Designing a minibinder against a Thalassobaculum carboxypeptidase

An isoleucine on one of the target's helices offered a greasy foothold, with a phenylalanine nearby and acidic side chains along the same helix. That site belonged to a D-Ala-D-Ala carboxypeptidase family metallohydrolase from an unclassified Thalassobaculum, and the sequence used may be a single domain of it. All structures and binding effects described here were computed, and none were measured.

Target: MSLALPDPKSSVIPDWQWKNFTPDELRCKYTGLLVVVPDFMDKLQTLREILGFPFIISSGYRHRTHPAERNKAQPGTHAYGRAVDIQVYGVRALAIVEQARAFGFTGIGVSQPNGSDGPRFVHLDDMTAAEGYHAPRPALWTY

Starting 78-residue binder: QKNSYYISKKQLRRILKKIVKRLKRRYAKTPEDYKFYKKILKKLEKASRKQMIKLLLKVFEYRRKKRRSFSEKSKKKQ

This is the structural model for those sequences.
Amino acid sequence: MSLALPDPKSSVIPDWQWKNFTPDELRCKYTGLLVVVPDFMDKLQTLREILGFPFIISSGYRHRTHPAERNKAQPGTHAYGRAVDIQVYGVRALAIVEQARAFGFTGIGVSQPNGSDGPRFVHLDDMTAAEGYHAPRPALWTY
Amino acid sequence: QKNSYYISKKQLRRILKKIVKRLKRRYAKTPEDYKFYKKILKKLEKASRKQMIKLLLKVFEYRRKKRRSFSEKSKKKQ
């Protein structure tokens, strides 16, 4: 049993509610399409306000045709519009990881290599097995 | 590096109250909604750190349920 993918939108998102984020930074970098899940965005906005530093979004929504998605047997969290990769390192990355579970995030991915060895980011998602998501949650992993 | 991310219980209360007040202002539509948010705000005044997080999660769940109910009405109207 699989969780159904939401329909993406290409147009302006009216009545934008999340003041520290923009639709454009969350759009699929490959297609320009966007899925916004308000429950996810509420958690993300709240965590941003509590921690008090900017979240630099390197990835938000990914359409199924995105190179990182199109060969997956089952859609990843970004294809549901319920994940972000936050470009962050050091104590700020630790702060995000420390607080993520308390604020309702269930998937935590960590990439913190040496500066020249690759990008430093933290992945957050709020998928659950109870909804039919195909991977275990809660989960912590590294890249 | 370390000090900028530890906030006191007092600071957490202040921020959470601000957030809940904003959500009430934006989303409360019915007497039931106003009663819910007023109750949360009252409880935040004396809540422990752990209780404050639980209250916030209750607000998120309340909003999730209201959005699902609205979405189901919209689907039926299509």

In the starting model, the binder's first helix lay across the target's Ile50, Thr46 and Glu49 and reached a loop at Gln17. Its third helix ran from the target's Phe103 to Asp39 and Asp42. A script chose the mutations, and each mutant was built on and compared with the best design so far, the incumbent.

1. The sequence containing Q11H was predicted to bind the target far more tightly. Gln11, in the binder's first helix, had no steady partner, whereas histidine hydrogen-bonded to the backbone of the target's Ile50. The rigid ring may have held its donor in place better than a flexible amide could. The binder's Ile15 also gained contact with the target's Glu49, and its Arg63 with the target's Gln17, so the benefit may have been spread out. This mutant became the incumbent.

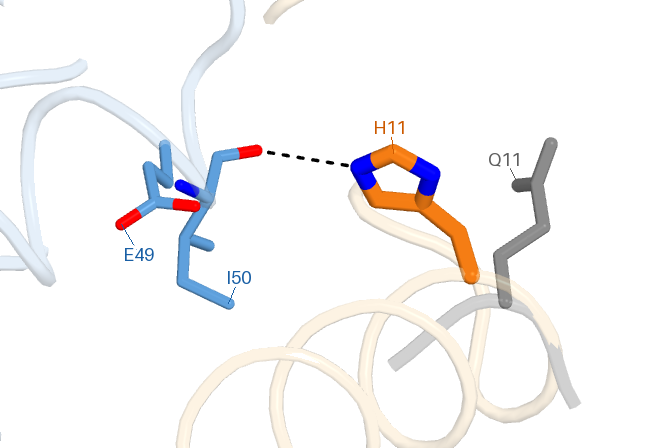
Q11H beside the target's Glu49 and Ile50, with the old side chain in gray, the new one in orange and target residues in blue. Dashes in these pictures mark polar contacts in a single prediction; a bond that most other predictions lack is treated as absent in the text.

2. N3S, applied to this binder, yielded a looser predicted complex. Neither asparagine nor serine made steady contact from this loop near the binder's N-terminus. Far away, the binder's Arg64 moved near the target's like-charged Lys43, but the contacts gave no clear explanation. Asn3 stayed.

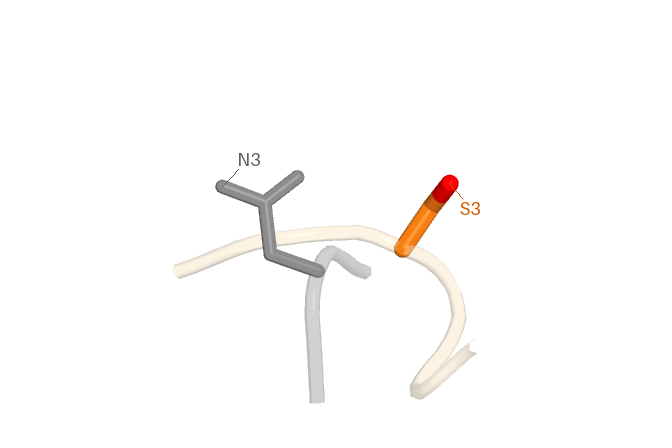
N3S, with the old binder laid onto the new pose and no target residue near enough to draw.

3. The status of I19R was a steep fall in predicted affinity. The binder's Ile19 had rested on the target's Thr46 and Glu49, and the mutant could not be placed reliably on the target. A nearby glutamate might seem to invite arginine, but this first-helix position probably needed a compact, nonpolar side chain.

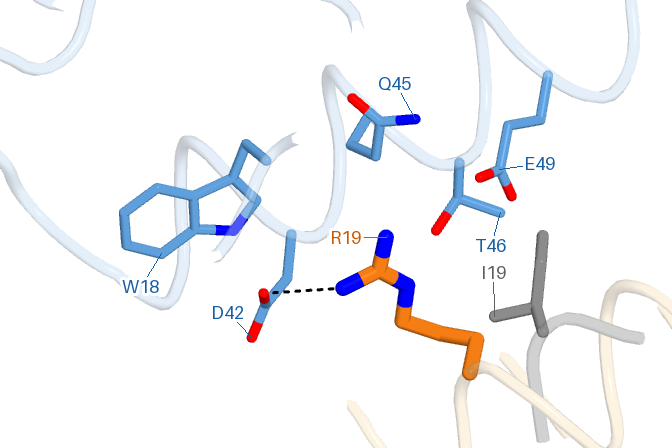
I19R with the target's Trp18, Asp42, Gln45, Thr46 and Glu49.

4. With R22P, the modelled complex seemed much more loosely bound. The binder's Arg22 had formed a salt bridge with the target's Glu49, despite lying near the target's positive Lys19. No dependable binding arrangement emerged for the mutant. Losing the arginine's bridge was a plausible cause, and proline may also have strained the helix.

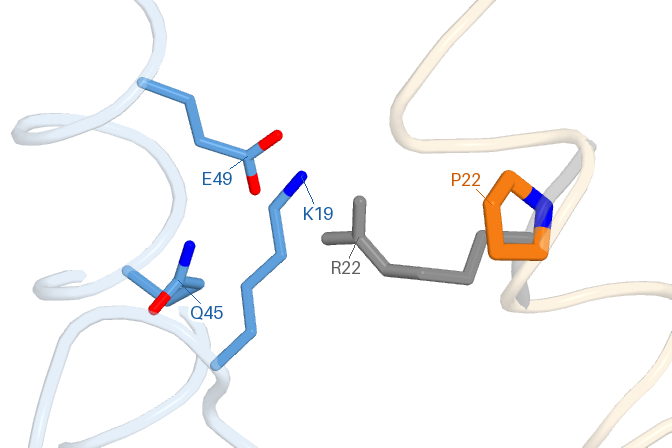
R22P laid onto the earlier design's pose, with the target's Lys19, Gln45 and Glu49.

5. The short version for L23Y was that better binding was predicted. Leu23, in the binder's first helix, had made no lasting contact, while tyrosine lay against the target's Asp42 and hydrogen-bonded to it. Its longer reach and hydroxyl group presumably suited the carboxylate. The binder's Arg63 lost its links to the target's Asp42 and Gln17, yet the trade came out ahead, and the new incumbent carried Q11H/L23Y.

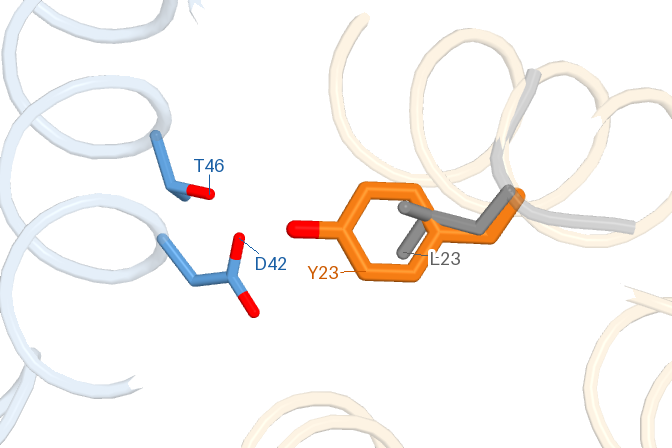
L23Y with the target's Asp42 and Thr46.

6. In silico, R22K sharply lowered affinity for the target. Lysine kept the charge that the binder's Arg22 had offered the target's Glu49, but the model could not settle on how the mutant docked. Charge alone was evidently insufficient. Arginine's reach and its flat guanidinium group, able to meet both oxygens of a carboxylate, may have mattered.

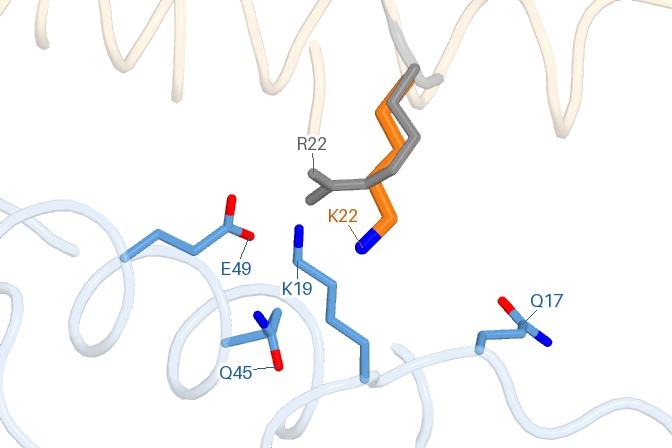
R22K laid onto the earlier design's pose, with the target's Gln17, Lys19, Gln45 and Glu49.

7. The sequence containing R67K was predicted to bind far more loosely. From the binder's third helix, Arg67 had leaned on the target's Pro38 and formed salt bridges with Asp39 and Asp42. With lysine, the placement of the binder became uncertain. A small amino group probably could not span those aspartates as the broad guanidinium had.

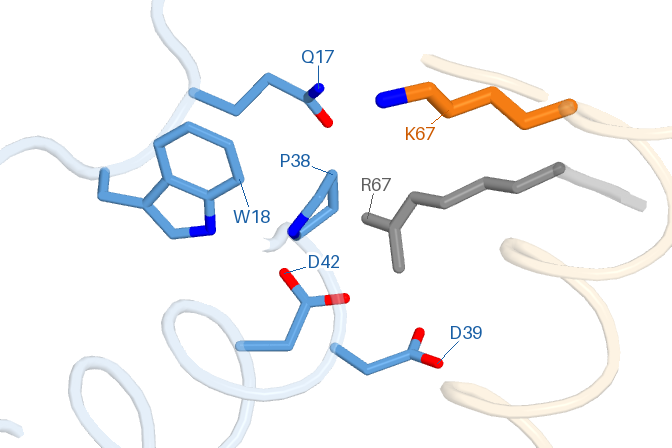
R67K with the target's Gln17, Trp18, Pro38, Asp39 and Asp42.

8. R64Q yielded a binder about equivalent to the incumbent in predicted affinity. In the binder's third helix, Arg64 had packed against the target's Asp39 and formed a salt bridge with it, while sitting near the target's positive Lys43. Glutamine kept the packing and substituted a hydrogen bond. Relief from repulsion may have offset the lost bridge. With no clear gain, Arg64 stayed.

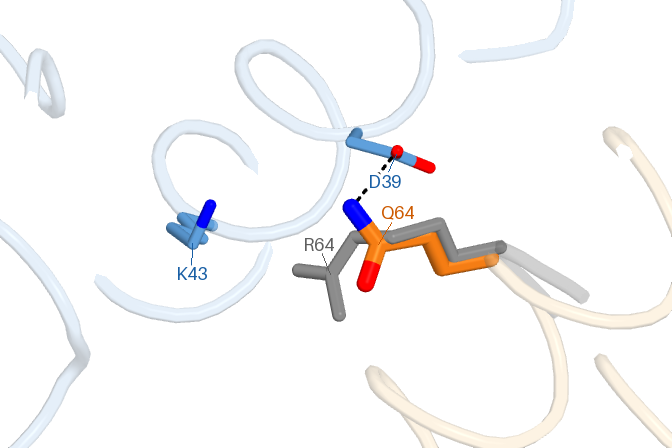
R64Q with the target's Asp39 and Lys43.

9. The status of L12E was diminished predicted affinity. Leu12, in the binder's first helix, had rested on the target's Ile50, but glutamate only grazed Ile50 and Phe103. The binder's Tyr5 also lost its hold on the target's Arg92. A charged group was probably a poor match for this greasy surface.

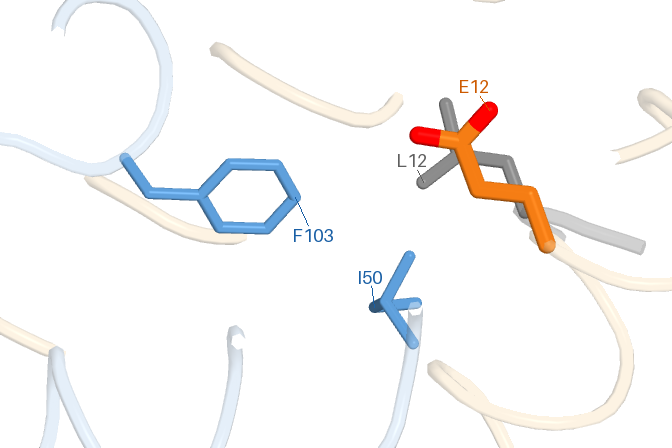
L12E with the target's Ile50 and Phe103.

10. With L16K, the complex seemed far more loosely bound in the model. The binder's Leu16, a helical turn beyond Leu12, had also sat against the target's Ile50. The mutant gave no trustworthy docked structure. Lysine likely failed to reproduce leucine's snug nonpolar fit, and it brought a charge that would be costly to bury.

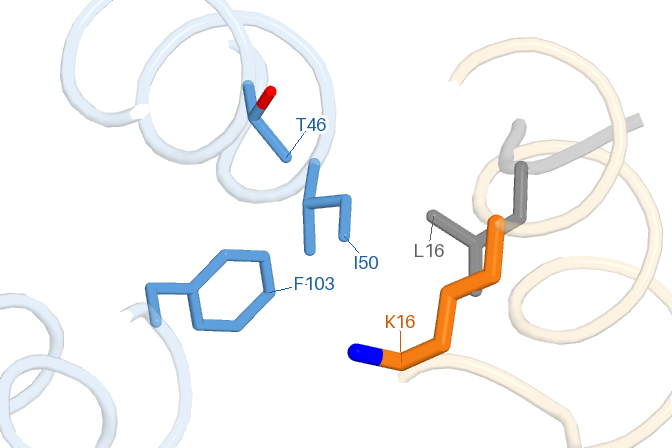
L16K with the target's Thr46, Ile50 and Phe103.

11. The short version for R64Y was much worse predicted binding. The mutation removed the binder arginine that had paired with the target's Asp39, and no convincing complex was found. Since glutamine had been tolerated, lost charge was unlikely to be the whole story. A stiff, bulky ring may have been unable to meet the aspartate as a long, flexible side chain could.

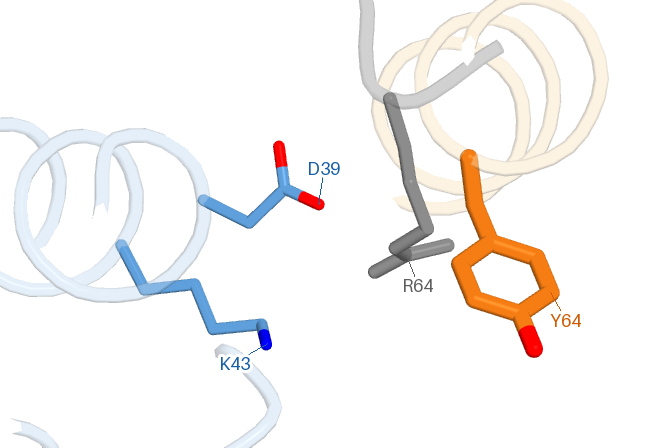
R64Y with the target's Asp39 and Lys43.

12. In silico, R22A lowered affinity by a wide margin. Alanine made no steady contact where the binder's Arg22 had bridged to the target's Glu49, and the neighboring Tyr23 lost its hydrogen bond to the target's Asp42. Alanine suits helices and removed the repulsion from the target's Lys19. Taken with proline and lysine, it therefore pointed to a need for arginine itself.

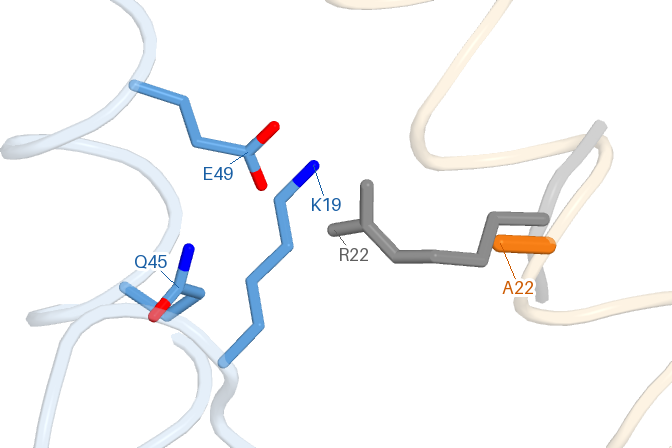
R22A with the target's Lys19, Gln45 and Glu49.

13. The sequence containing L12K was predicted to bind much more loosely. Lysine gave up leucine's contact with the target's Ile50 and hydrogen-bonded to the target's Gln99 instead. The binder's Ile7 came away from both of those residues. Either charge had now fared badly at position 12, suggesting that nonpolar packing was worth more there than a new polar link.

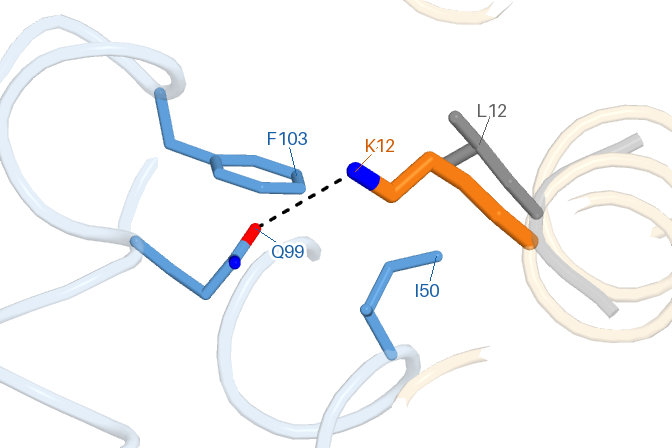
L12K with the target's Ile50, Gln99 and Phe103.

14. L16E yielded a far looser binder in the prediction. Glutamate kept no steady contact where the binder's Leu16 had met the target's Ile50, and the binder's Ile53 slipped off the target's Phe103. As with lysine, a charge here seemed to unsettle the nonpolar patch shared by the binder's first and third helices.

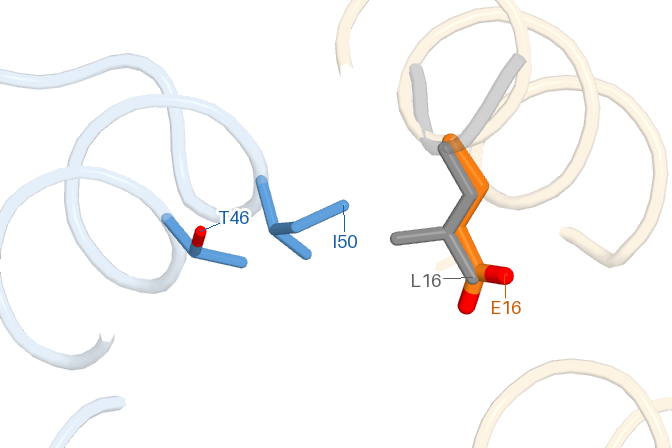
L16E with the target's Thr46 and Ile50.

15. The status of F60L was reduced predicted affinity. From the binder's third helix, Phe60 had covered the target's Asp42, Lys43 and Thr46, while leucine reached only Lys43. The binder also lost the His11 hydrogen bond and contacts made by Ile7 and Ile15. The broad ring probably helped seat the whole binder, something a smaller greasy side chain did less well.

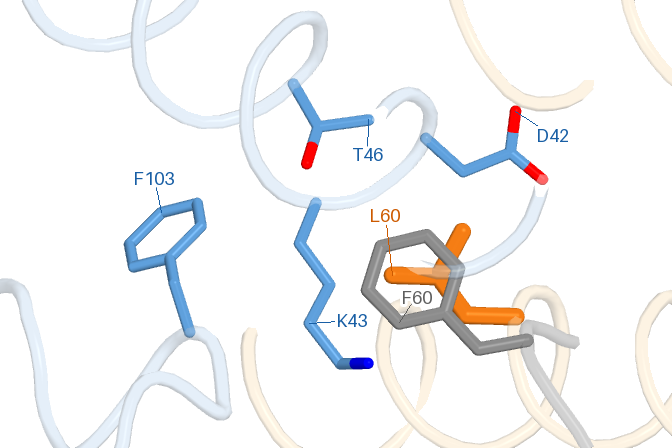
F60L with the target's Asp42, Lys43, Thr46 and Phe103.

16. With R64N, the computed complex seemed much more loosely bound. Asparagine made no lasting contact in place of the arginine's bridge to the target's Asp39, and the binder's Phe60 lost touch with the target's Thr46. Asparagine carries the same amide as the tolerated glutamine on a chain one carbon shorter, so reach was the likely difference.

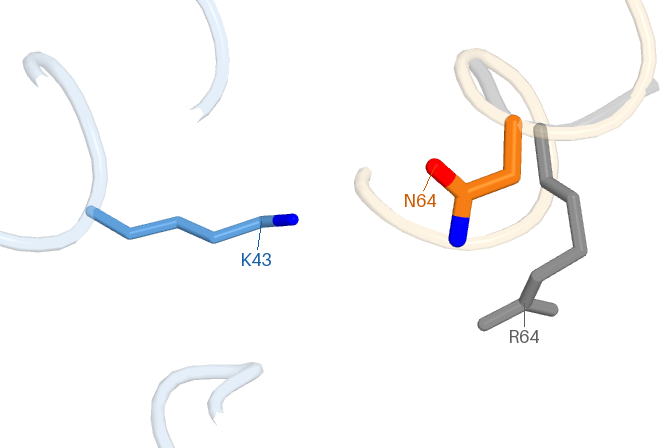
R64N, with the old binder laid onto the new pose, beside the target's Lys43.

17. The short version for N3R was essentially no change in predicted binding. In this incumbent, the binder's Asn3 just brushed the target's Val91, and arginine did the same. That fitted a position on the fringe of the interface, though it left the earlier serine result unexplained. Asn3 was kept.

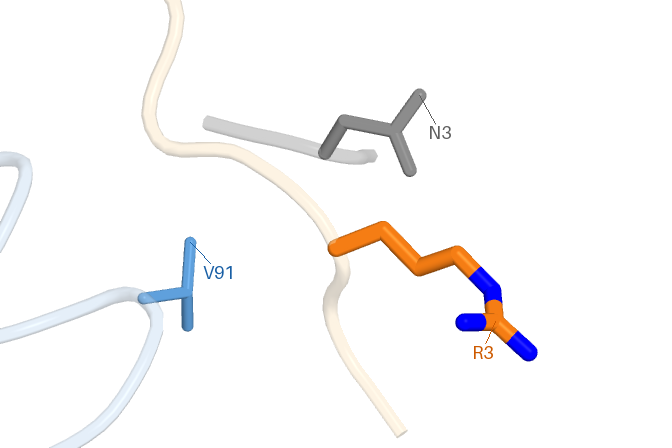
N3R with the target's Val91.

18. In silico, L16F lowered affinity drastically. Phenylalanine kept leucine's contact with the target's Ile50 and added one with Phe103, which the binder's Leu57 now touched too. However, the His11 hydrogen bond disappeared, as did contacts from the binder's Ile7 and Ile15. The larger ring may have wedged the first helix out of position. Together with the charged variants, this suggested that position 16 needed leucine's size as well as its greasiness.

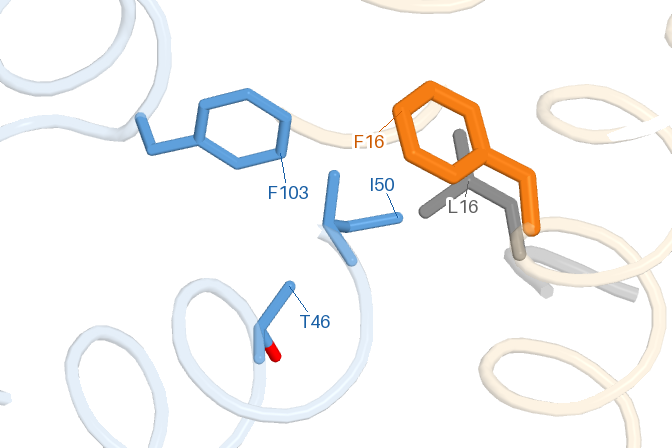
L16F with the target's Thr46, Ile50 and Phe103.

19. The sequence containing L57H was predicted to bind more tightly. In the incumbent, Leu57 of the binder's third helix had only skimmed the target's Ala102. Histidine hydrogen-bonded to that residue's backbone and lay against the target's Phe103. A ring able both to pack and to donate a hydrogen bond apparently suited this edge of the nonpolar patch, and the mutation was kept.

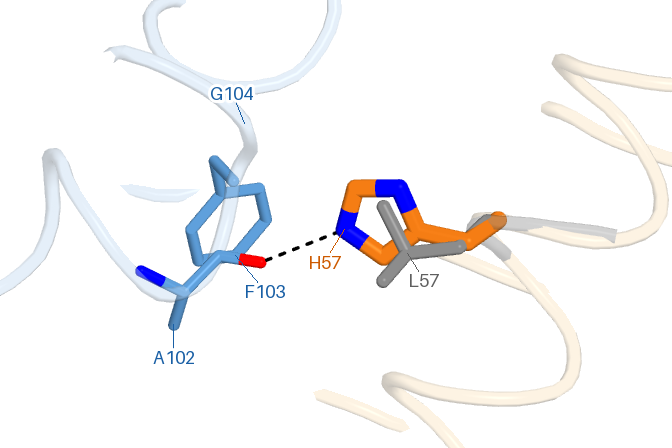
L57H with the target's Ala102, Phe103 and Gly104.

The best design overall carried Q11H/L23Y/L57H. It was predicted to bind far better than the starting design, and its interface was modelled with confidence.

Final binder: QKNSYYISKKHLRRILKKIVKRYKRRYAKTPEDYKFYKKILKKLEKASRKQMIKLLHKVFEYRRKKRRSFSEKSKKKQ

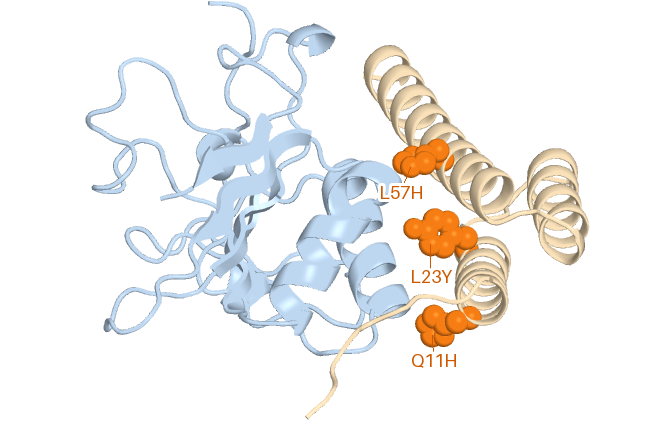
The whole final complex, with the target in pale blue, the binder in pale orange and the side chains that differ from the start as orange spheres.

The predictions favored a well-fitted nonpolar center, with the binder's Leu12, Leu16 and Ile19 over the target's Ile50 and Thr46, and the broad ring of Phe60 across the target's Asp42, Lys43 and Thr46. Charges at binder positions 12, 16 and 19 were disfavored, as were extra bulk at 16 and a smaller side chain at 60. The binder's Tyr5, Ile15, Arg26, Tyr27, Ile53 and Leu56 also lined the modelled interface but were never varied.

For the target's acidic residues, the predictions favored arginine at binder position 22 facing Glu49, and at 67 facing Asp39 and Asp42. Lysine was no substitute at either. Position 64 accepted a long, flexible polar side chain, arginine or glutamine, but neither a shorter amide nor tyrosine.

The predicted gains all came from positions that had been making little contact, where a polar ring found a hydrogen-bond partner on the target: His11 with the Ile50 backbone, Tyr23 with Asp42, and His57 with the Ala102 backbone. For this target, the predictions favored preserving the nonpolar center and the anchoring arginines while adding such bonds around them.